# Reading a two-helix binder against a Planctomycetia anti-sigma factor antagonist

The target is an anti-sigma factor antagonist from Planctomycetia, perhaps only one domain of it. Proteins of this family help control transcription by binding anti-sigma factors.

Target sequence: MAERQRIAVQIIGEMAVVRFADKKIIDSSNIEDMGDEMLSIVTGDHIKHVLLNFDGVEFMSSAALNKLINMDREVKKVGGVLRLCNLRAEILEVFTLTRLNRVFDIRKTESEALKAFGVTV

The binder is an 89-residue minibinder whose contacts come from two helices.

Starting design: NLTKKEKFRKITQEELDALREKRYDVDSKTLNALQRFHILAVQVIKDPSSGNSKAKIKEMEELIKELKEYSKQLDVIDKRDDELRALLQ

Predicted complex (target, then binder):
Amino acid sequence: MAERQRIAVQIIGEMAVVRFADKKIIDSSNIEDMGDEMLSIVTGDHIKHVLLNFDGVEFMSSAALNKLINMDREVKKVGGVLRLCNLRAEILEVFTLTRLNRVFDIRKTESEALKAFGVTV
Amino acid sequence: NLTKKEKFRKITQEELDALREKRYDVDSKTLNALQRFHILAVQVIKDPSSGNSKAKIKEMEELIKELKEYSKQLDVIDKRDDELRALLQ
């Protein structure tokens, strides 16, 4: 399996914590790779509980947001849970304006998100 | 074998699941239209006098109509989602 370049994955028990390599998620080739790498957590690692930690991410294009929608859809198909955390205020405002805050379970911090998964931190 | 209450909750949850799938589709279409609009806008700004810029501006106008339609669909979906979630509480 090729090493993941766009995301870093940390396994904690039955779940994965994902961190992003890019501060600005805008390049179409990198966005496709990011999408495939995220999906491989479910399809390749057989993990269905996933936390996306956006610490350090400053901007995301519409194409990147679309990959998050597909990830949420695929996680739910396998009976899993996807949560997001550490969205900077400017990006969180975009989620609110596009109503994506109704789609995603967004927590302020990684600690709060891990607690929601039932993980002691 | 299911009780009346269990049948009601199952049917309600099935409708919520179908709404969620429809919402994913509408959200994807909205983001695709926004991305296409951005690409066209950048191209028009870089070469505003091109004959192709008139066609791109016309496509941008059609994308705005699409975005308005998607917004109306989200209003309907989200209202129904709120109603169904209230029934399950």

The structures are computed, and so is every verdict on binding, which rests on a score predicted for the interface; nothing here is measured.

In the starting model, helix 1 of the binder lies along target residues from S62 to K76. Its L31 sits against S62, L65, N66 and I69, S28 and N32 hydrogen-bond to N66, and E21 and D25 pair with R73. Y24 covers I69, D72, R73 and V103. Helix 2 faces a basic patch: D75 forms a salt bridge with the target's R99, while D78 and D82 do the same with R102. Each variant below is compared with the baseline, the best design so far.

1. On helix 1, E21 pairs with the target's R73 and N32 hydrogen-bonds to N66; on helix 2, D78 forms a salt bridge with R102. If we introduced E21G, N32L and D78E together, should we expect the binder to improve? No, expect a steep decline, and the baseline stays. The model finds no trustworthy pose, so there are no new contacts to read. E21G and N32L give up polar groups and D78E keeps its charge, but the trio can't be untangled.

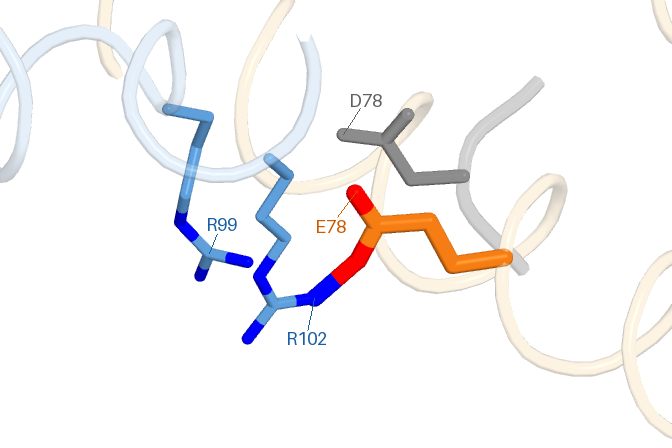
D78E on the binder, with the old side chain in gray, the new one in orange and the target's R99 and R102 in blue. Each close-up shows one of several predicted models, with close polar atoms joined by dashes; the text goes by what most predictions agree on, which may be fewer bonds.

2. K29 is on helix 1 but has no steady contact with the target. If you can, please tell me: with the K29A variant, does the binder become less sticky toward the target? No, it is predicted to be about equally sticky, and the baseline stays. A29 touches nothing either, though E21 now also rests against R73. Trimming a side chain that wasn't in contact probably costs little.

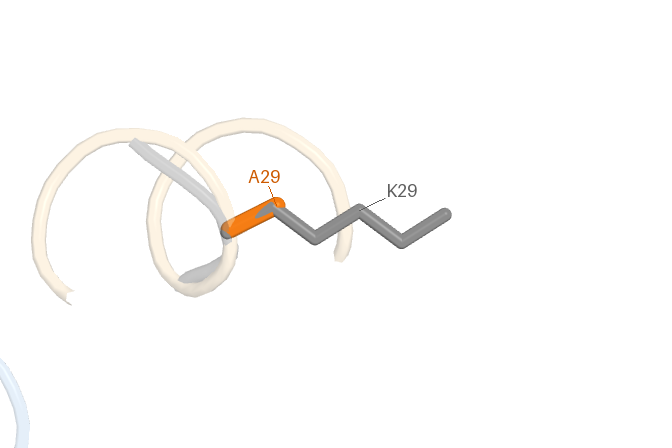
K29A on the binder, with no target residue close enough to be drawn.

3. D81, on helix 2, only grazes the target's R102. Is binding to the target enhanced by the D81N variant? No, the prediction is essentially unaltered, and the baseline stays. N81 has no steady contact, and Y24 loses a hydrogen bond to K76. The original contact was so slight that losing its charge may matter little.

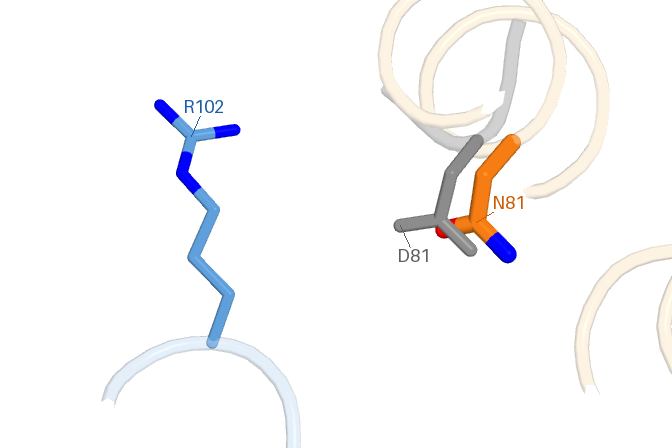
D81N on the binder, beside the target's R102.

4. L31 is the greasy centre of helix 1's contact, touching S62, L65, N66 and I69. With respect to the target, would you kindly let me know whether the L31V variant is predicted to be an improvement on the baseline? No, it is a step backward, and L31 stays. V31 reaches only S62 and L65. Q35 picks up S62, but Y24 loses its hydrogen bond to K76. The likely reason is size: valine is smaller and covers less of this patch.

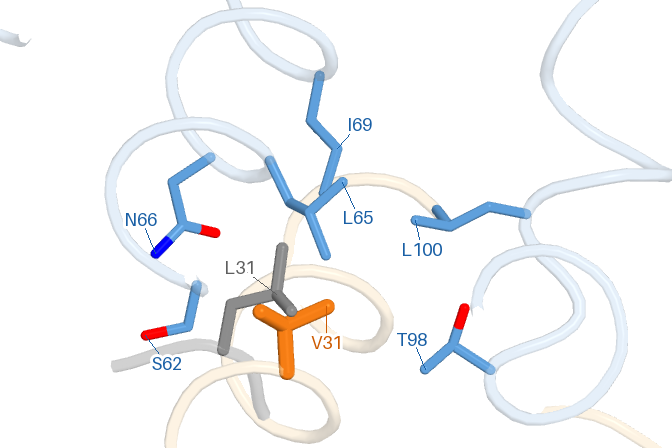
L31V on the binder, among the target's S62, L65, N66, I69, T98 and L100.

5. One turn before L31, S28 hydrogen-bonds to the target's N66. Is the S28N variant a stronger binder? Yes, it is predicted to be stronger, and S28N joins the baseline. N28 keeps the bond to N66 and adds one to N70, while L31 loses its contact with I69. Asparagine is longer than serine and still polar, which probably suits a surface lined with the target's own asparagines.

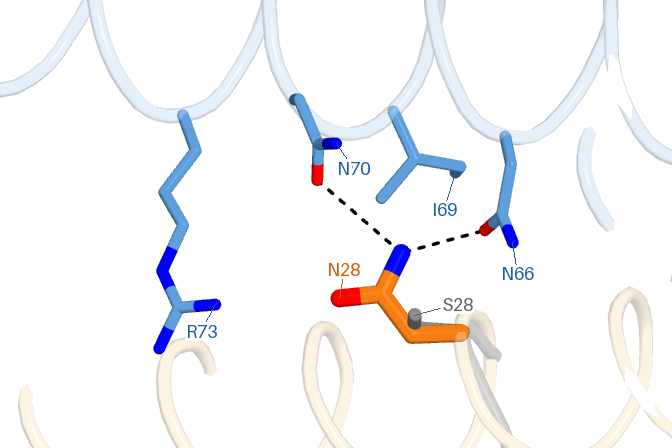
S28N on the binder, near the target's N66, I69, N70 and R73.

6. Three helix 1 residues change here. E21 pairs with R73, R23 hydrogen-bonds to the backbone of R99 and rests on V103, and L31 covers S62, L65 and N66. If we introduced E21D, R23E and L31Q, should we expect the binder to improve? No, expect a severe decline, and the baseline stays. Again no pose can be trusted. E21D keeps its charge, R23E reverses one and L31Q puts a polar group where a greasy one sat, but the variant can't say which edit does the harm.

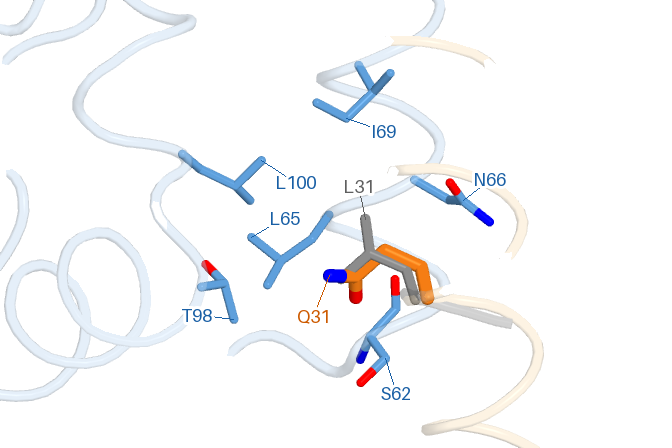
L31Q on the binder, laid onto the earlier design's pose, with the target's S62, L65, N66, I69, T98 and L100.

7. L31 comes up again, still resting on S62, L65 and N66. If you can, please tell me: with the L31M variant, does the binder become less sticky toward the target? No, it is predicted to become stickier, and L31M joins the baseline. M31 keeps all three contacts and adds T98. Methionine is long, flexible and greasy, so it can plausibly cover more of the patch than leucine.

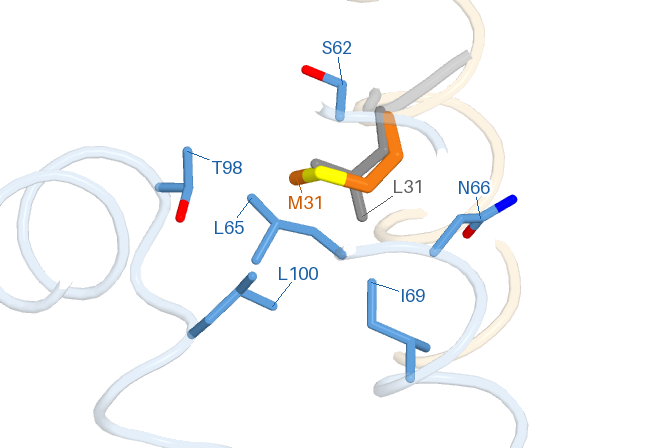
L31M on the binder, among the target's S62, L65, N66, I69, T98 and L100.

8. D81 on helix 2 still just brushes R102. Is binding to the target enhanced by the D81L variant? No, it is predicted to be badly diminished, and D81 stays. No reliable pose emerges, so the contacts can't explain the drop. Losing the charge is not a sufficient reason, since D81N loses it too and holds level; the greasy side chain itself may be the problem.

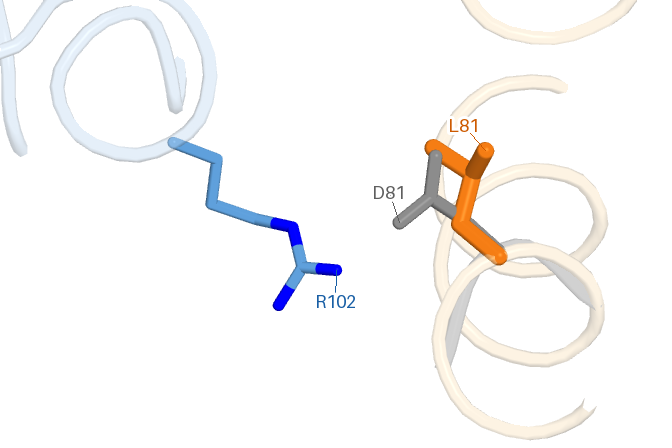
D81L on the binder, laid onto the earlier design's pose, near the target's R102.

9. Of these three residues, only E21 touches the target, through its salt bridge with R73; L16 on helix 1 and S53 on helix 2 have no steady contact. With respect to the target, would you kindly let me know whether the variant with L16I, E21D and S53V is predicted to be an improvement on the baseline? Yes, an improvement, and all three edits join the baseline. D21 keeps the salt bridge. R20 gains one with D72, along with contacts to K76 and the backbone of V103, while Y24 lets go of I69. The new R20 contacts may help, but no single edit can claim the gain.

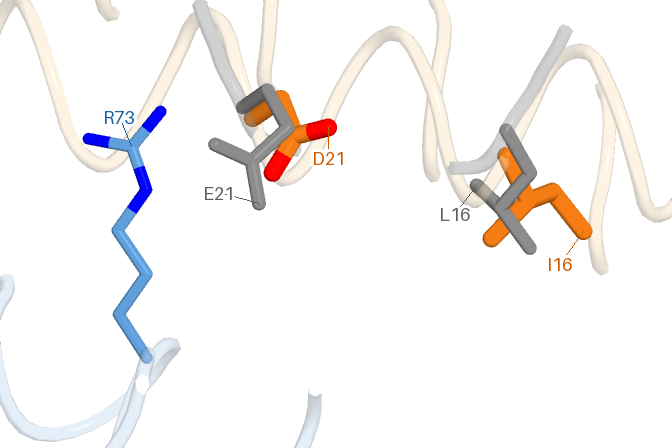
E21D and L16I on the binder, with the target's R73.

10. D75, on helix 2, forms a salt bridge with the target's R99. Is the D75E variant a stronger binder? No, it is predicted to be weaker, and D75 stays. E75 makes no steady contact, and S71 loses its hydrogen bond to R99, although D78 now pairs with that arginine. The charge is unchanged, so the extra length of glutamate is the likely culprit.

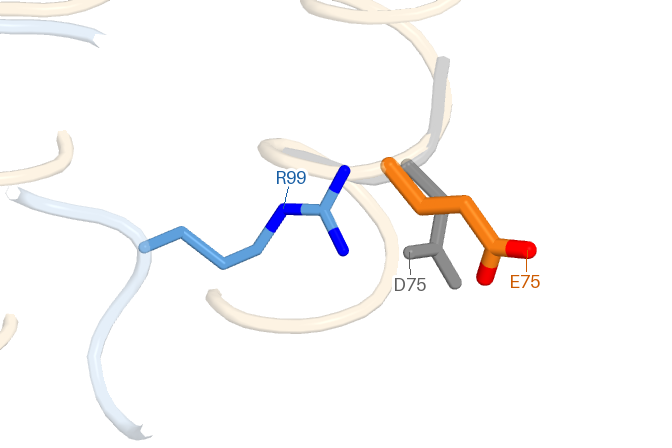
D75E on the binder, facing the target's R99.

11. A18 lies on helix 1, away from the target. If we introduced A18V, should we expect the binder to improve? No, expect no meaningful change, and the baseline stays. V18 makes no contact either, which fits a position outside the interface.

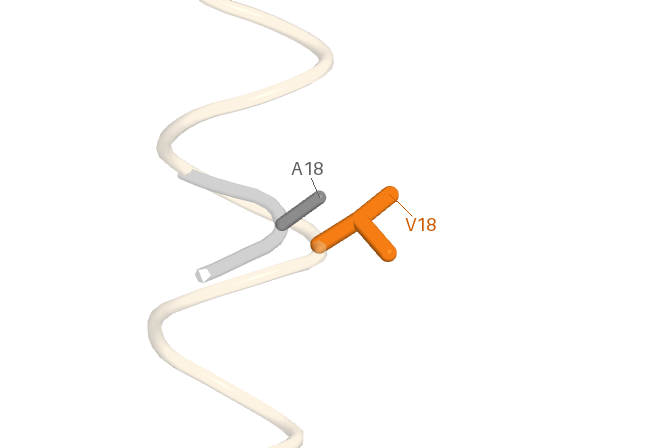
A18V on the binder, with no target residue close enough to be drawn.

12. D82, on helix 2, forms a salt bridge with R102. If you can, please tell me: with the D82W variant, does the binder become less sticky toward the target? Yes, much less sticky by prediction, and D82 stays. W82 has no steady contact. Y24 regains I69, but R20 loses its salt bridge with D72 and its bond to the backbone of V103. Bulky, uncharged tryptophan can't replace an acid's pairing with arginine, which probably accounts for part of the loss.

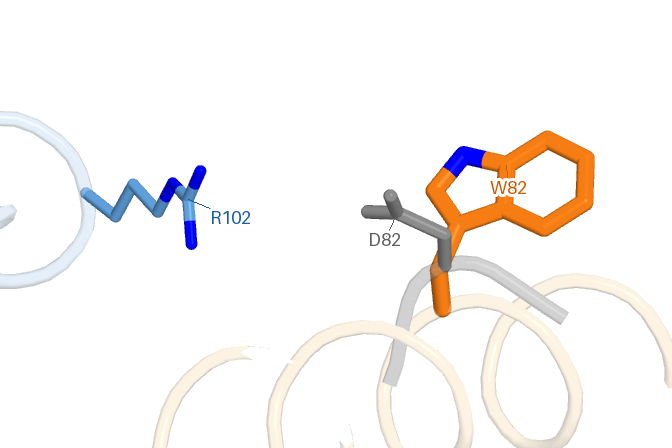
D82W on the binder, near the target's R102.

13. D75 returns, with its salt bridge to R99 intact. Is binding to the target enhanced by the D75Q variant? No, it is predicted to be strongly diminished, and D75 stays. Q75 barely meets R99. Q35 gains hydrogen bonds to S62, but R20 loses D72 and the backbone of V103, and N28 loses N66. Glutamine has no charge to offer the arginine, a likely part of the cost.

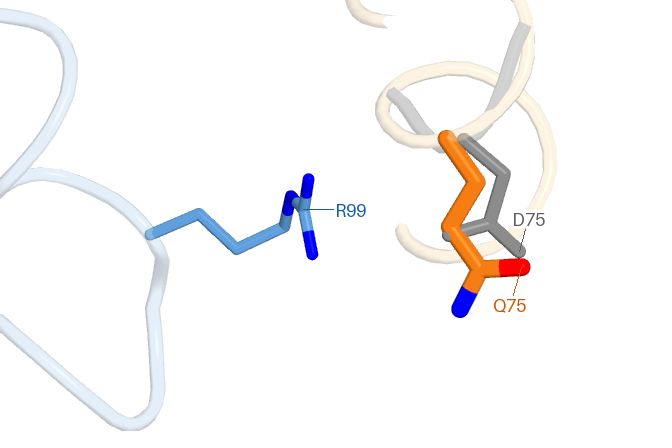
D75Q on the binder, facing the target's R99.

14. L74, beside D75 on helix 2, rests against R99. With respect to the target, would you kindly let me know whether the L74I variant is predicted to be an improvement on the baseline? Yes, an improvement, and L74I joins the baseline. I74 keeps the contact with R99, and Y24 now reaches V103. The two side chains are alike in size and greasiness, so the contacts only weakly explain the gain.

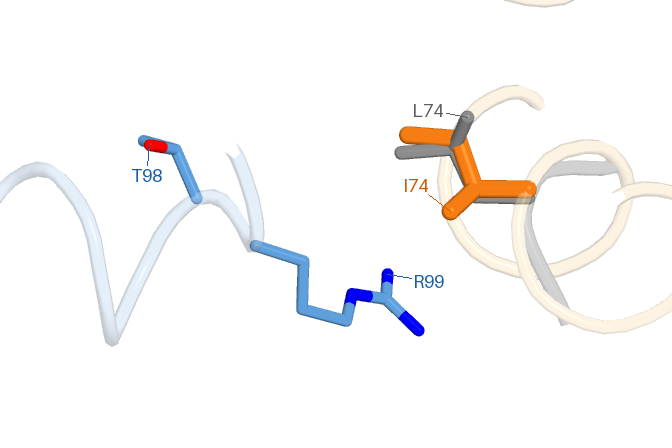
L74I on the binder, near the target's T98 and R99.

15. In the current baseline, R20 on helix 1 lies against the target's K76. Is the R20M variant a stronger binder? No, it is predicted to bind about as well, and R20 stays. M20 rests on V103 instead. Elsewhere, Y24 hydrogen-bonds to K76 and D81 pairs with R102. Swapping a contact with a like-charged lysine for a greasy one seems to come out even.

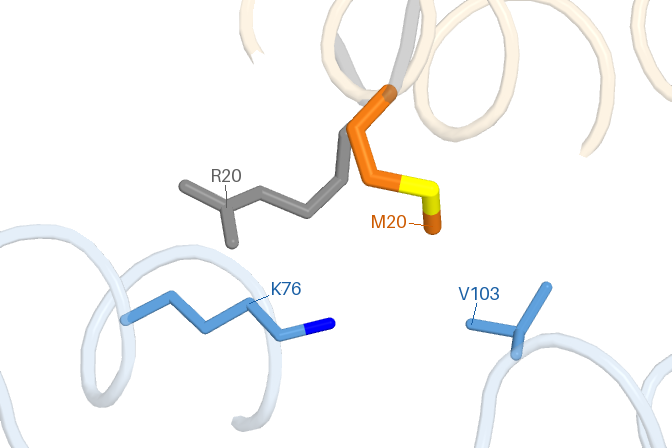
R20M on the binder, with the target's K76 and V103.

16. D78, on helix 2, rests on R102 and forms a salt bridge with it. If we introduced D78M, should we expect the binder to improve? No, expect a decline, and D78 stays. M78 touches both R99 and R102, and R23 gains a bond to the backbone of T98. More contact doesn't rescue it, probably because methionine can't answer the arginine's charge.

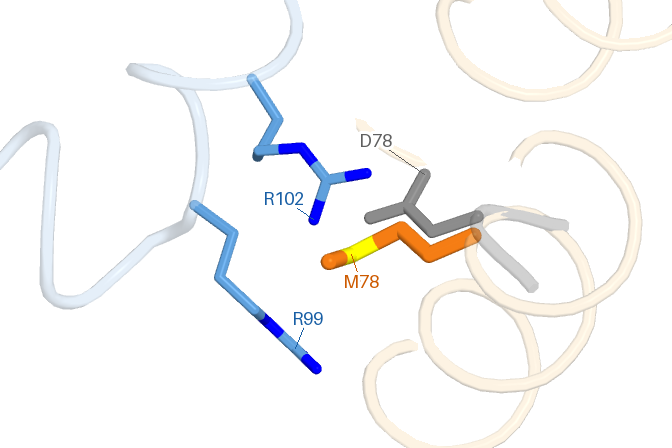
D78M on the binder, between the target's R99 and R102.

17. E62 is on helix 2 and has no steady contact with the target. If you can, please tell me: with the E62S variant, does the binder become less sticky toward the target? No, it is predicted to be about equally sticky, and the baseline stays. S62 of the binder touches nothing either, as expected away from the interface.

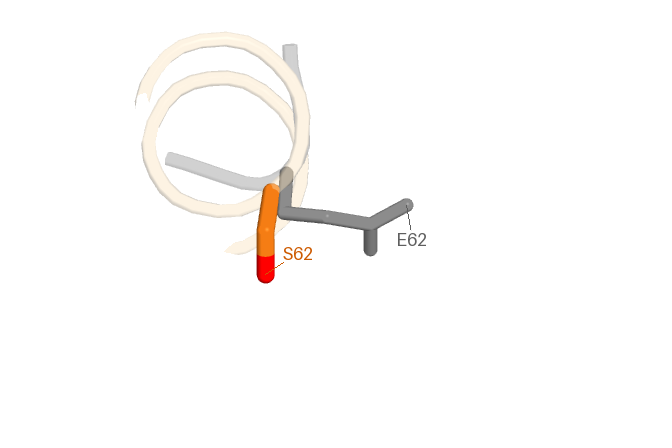
E62S on the binder, with no target residue close enough to be drawn.

18. T12 on helix 1 and E62 on helix 2 don't touch the target, while D75 holds R99. Is binding to the target enhanced by the variant with T12V, E62S and D75E? No, it is predicted to be greatly diminished, and the baseline stays. E75 only skims R99 and S71 loses its bond there, though Q35 gains hydrogen bonds to the target's S62. D75E also does poorly alone and E62S alone is neutral, so D75E is a fair suspect, but T12V is never tested by itself.

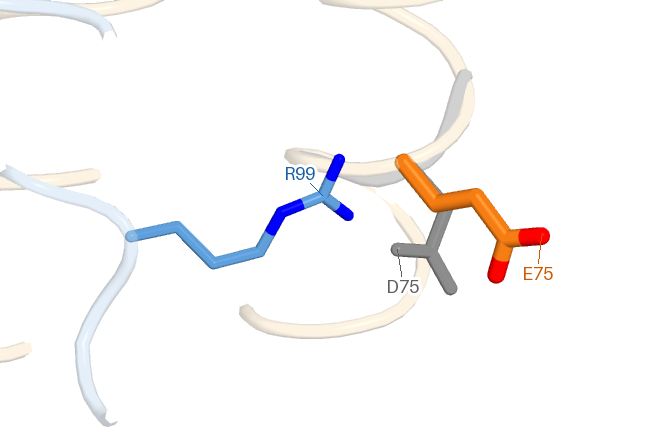
D75E on the binder, facing the target's R99.

The overall best is therefore the L74I variant, which also carries L16I, E21D, S28N, L31M and S53V. It is predicted to be far better than the starting design.

Final design: NLTKKEKFRKITQEEIDALRDKRYDVDNKTMNALQRFHILAVQVIKDPSSGNVKAKIKEMEELIKELKEYSKQIDVIDKRDDELRALLQ

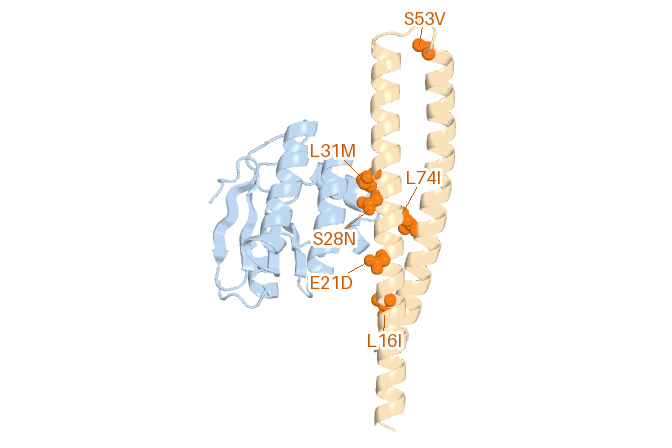
The whole complex, with the target in pale blue, the binder in pale orange and the side chains that differ from the start as orange spheres.

What does this target want from a binder? The predictions favor acids on helix 2 facing its arginines. At position 75, aspartate does better than glutamate or glutamine. At 78 it does better than methionine, and at 82 far better than tryptophan. On helix 1, D21 and D25 pair with R73, though neither is tested alone.

Position 31 wants a long, greasy side chain: methionine is favored over leucine, and leucine over valine. Position 28 wants a polar one that can reach N66 and N70, and asparagine serves better than serine. Position 74 takes a branched greasy residue against R99, with isoleucine ahead of leucine for reasons the contacts leave open.

What the predictions advise against is giving up an acid that faces R99 or R102, or placing leucine at 81, where asparagine is tolerated. Positions 18, 29 and 62 look free to change, at least for the edits tried, and position 20 accepts arginine or methionine. R23, Y24, D27 and N32 also line the interface, but no variant isolates them, so their importance remains an inference from the model.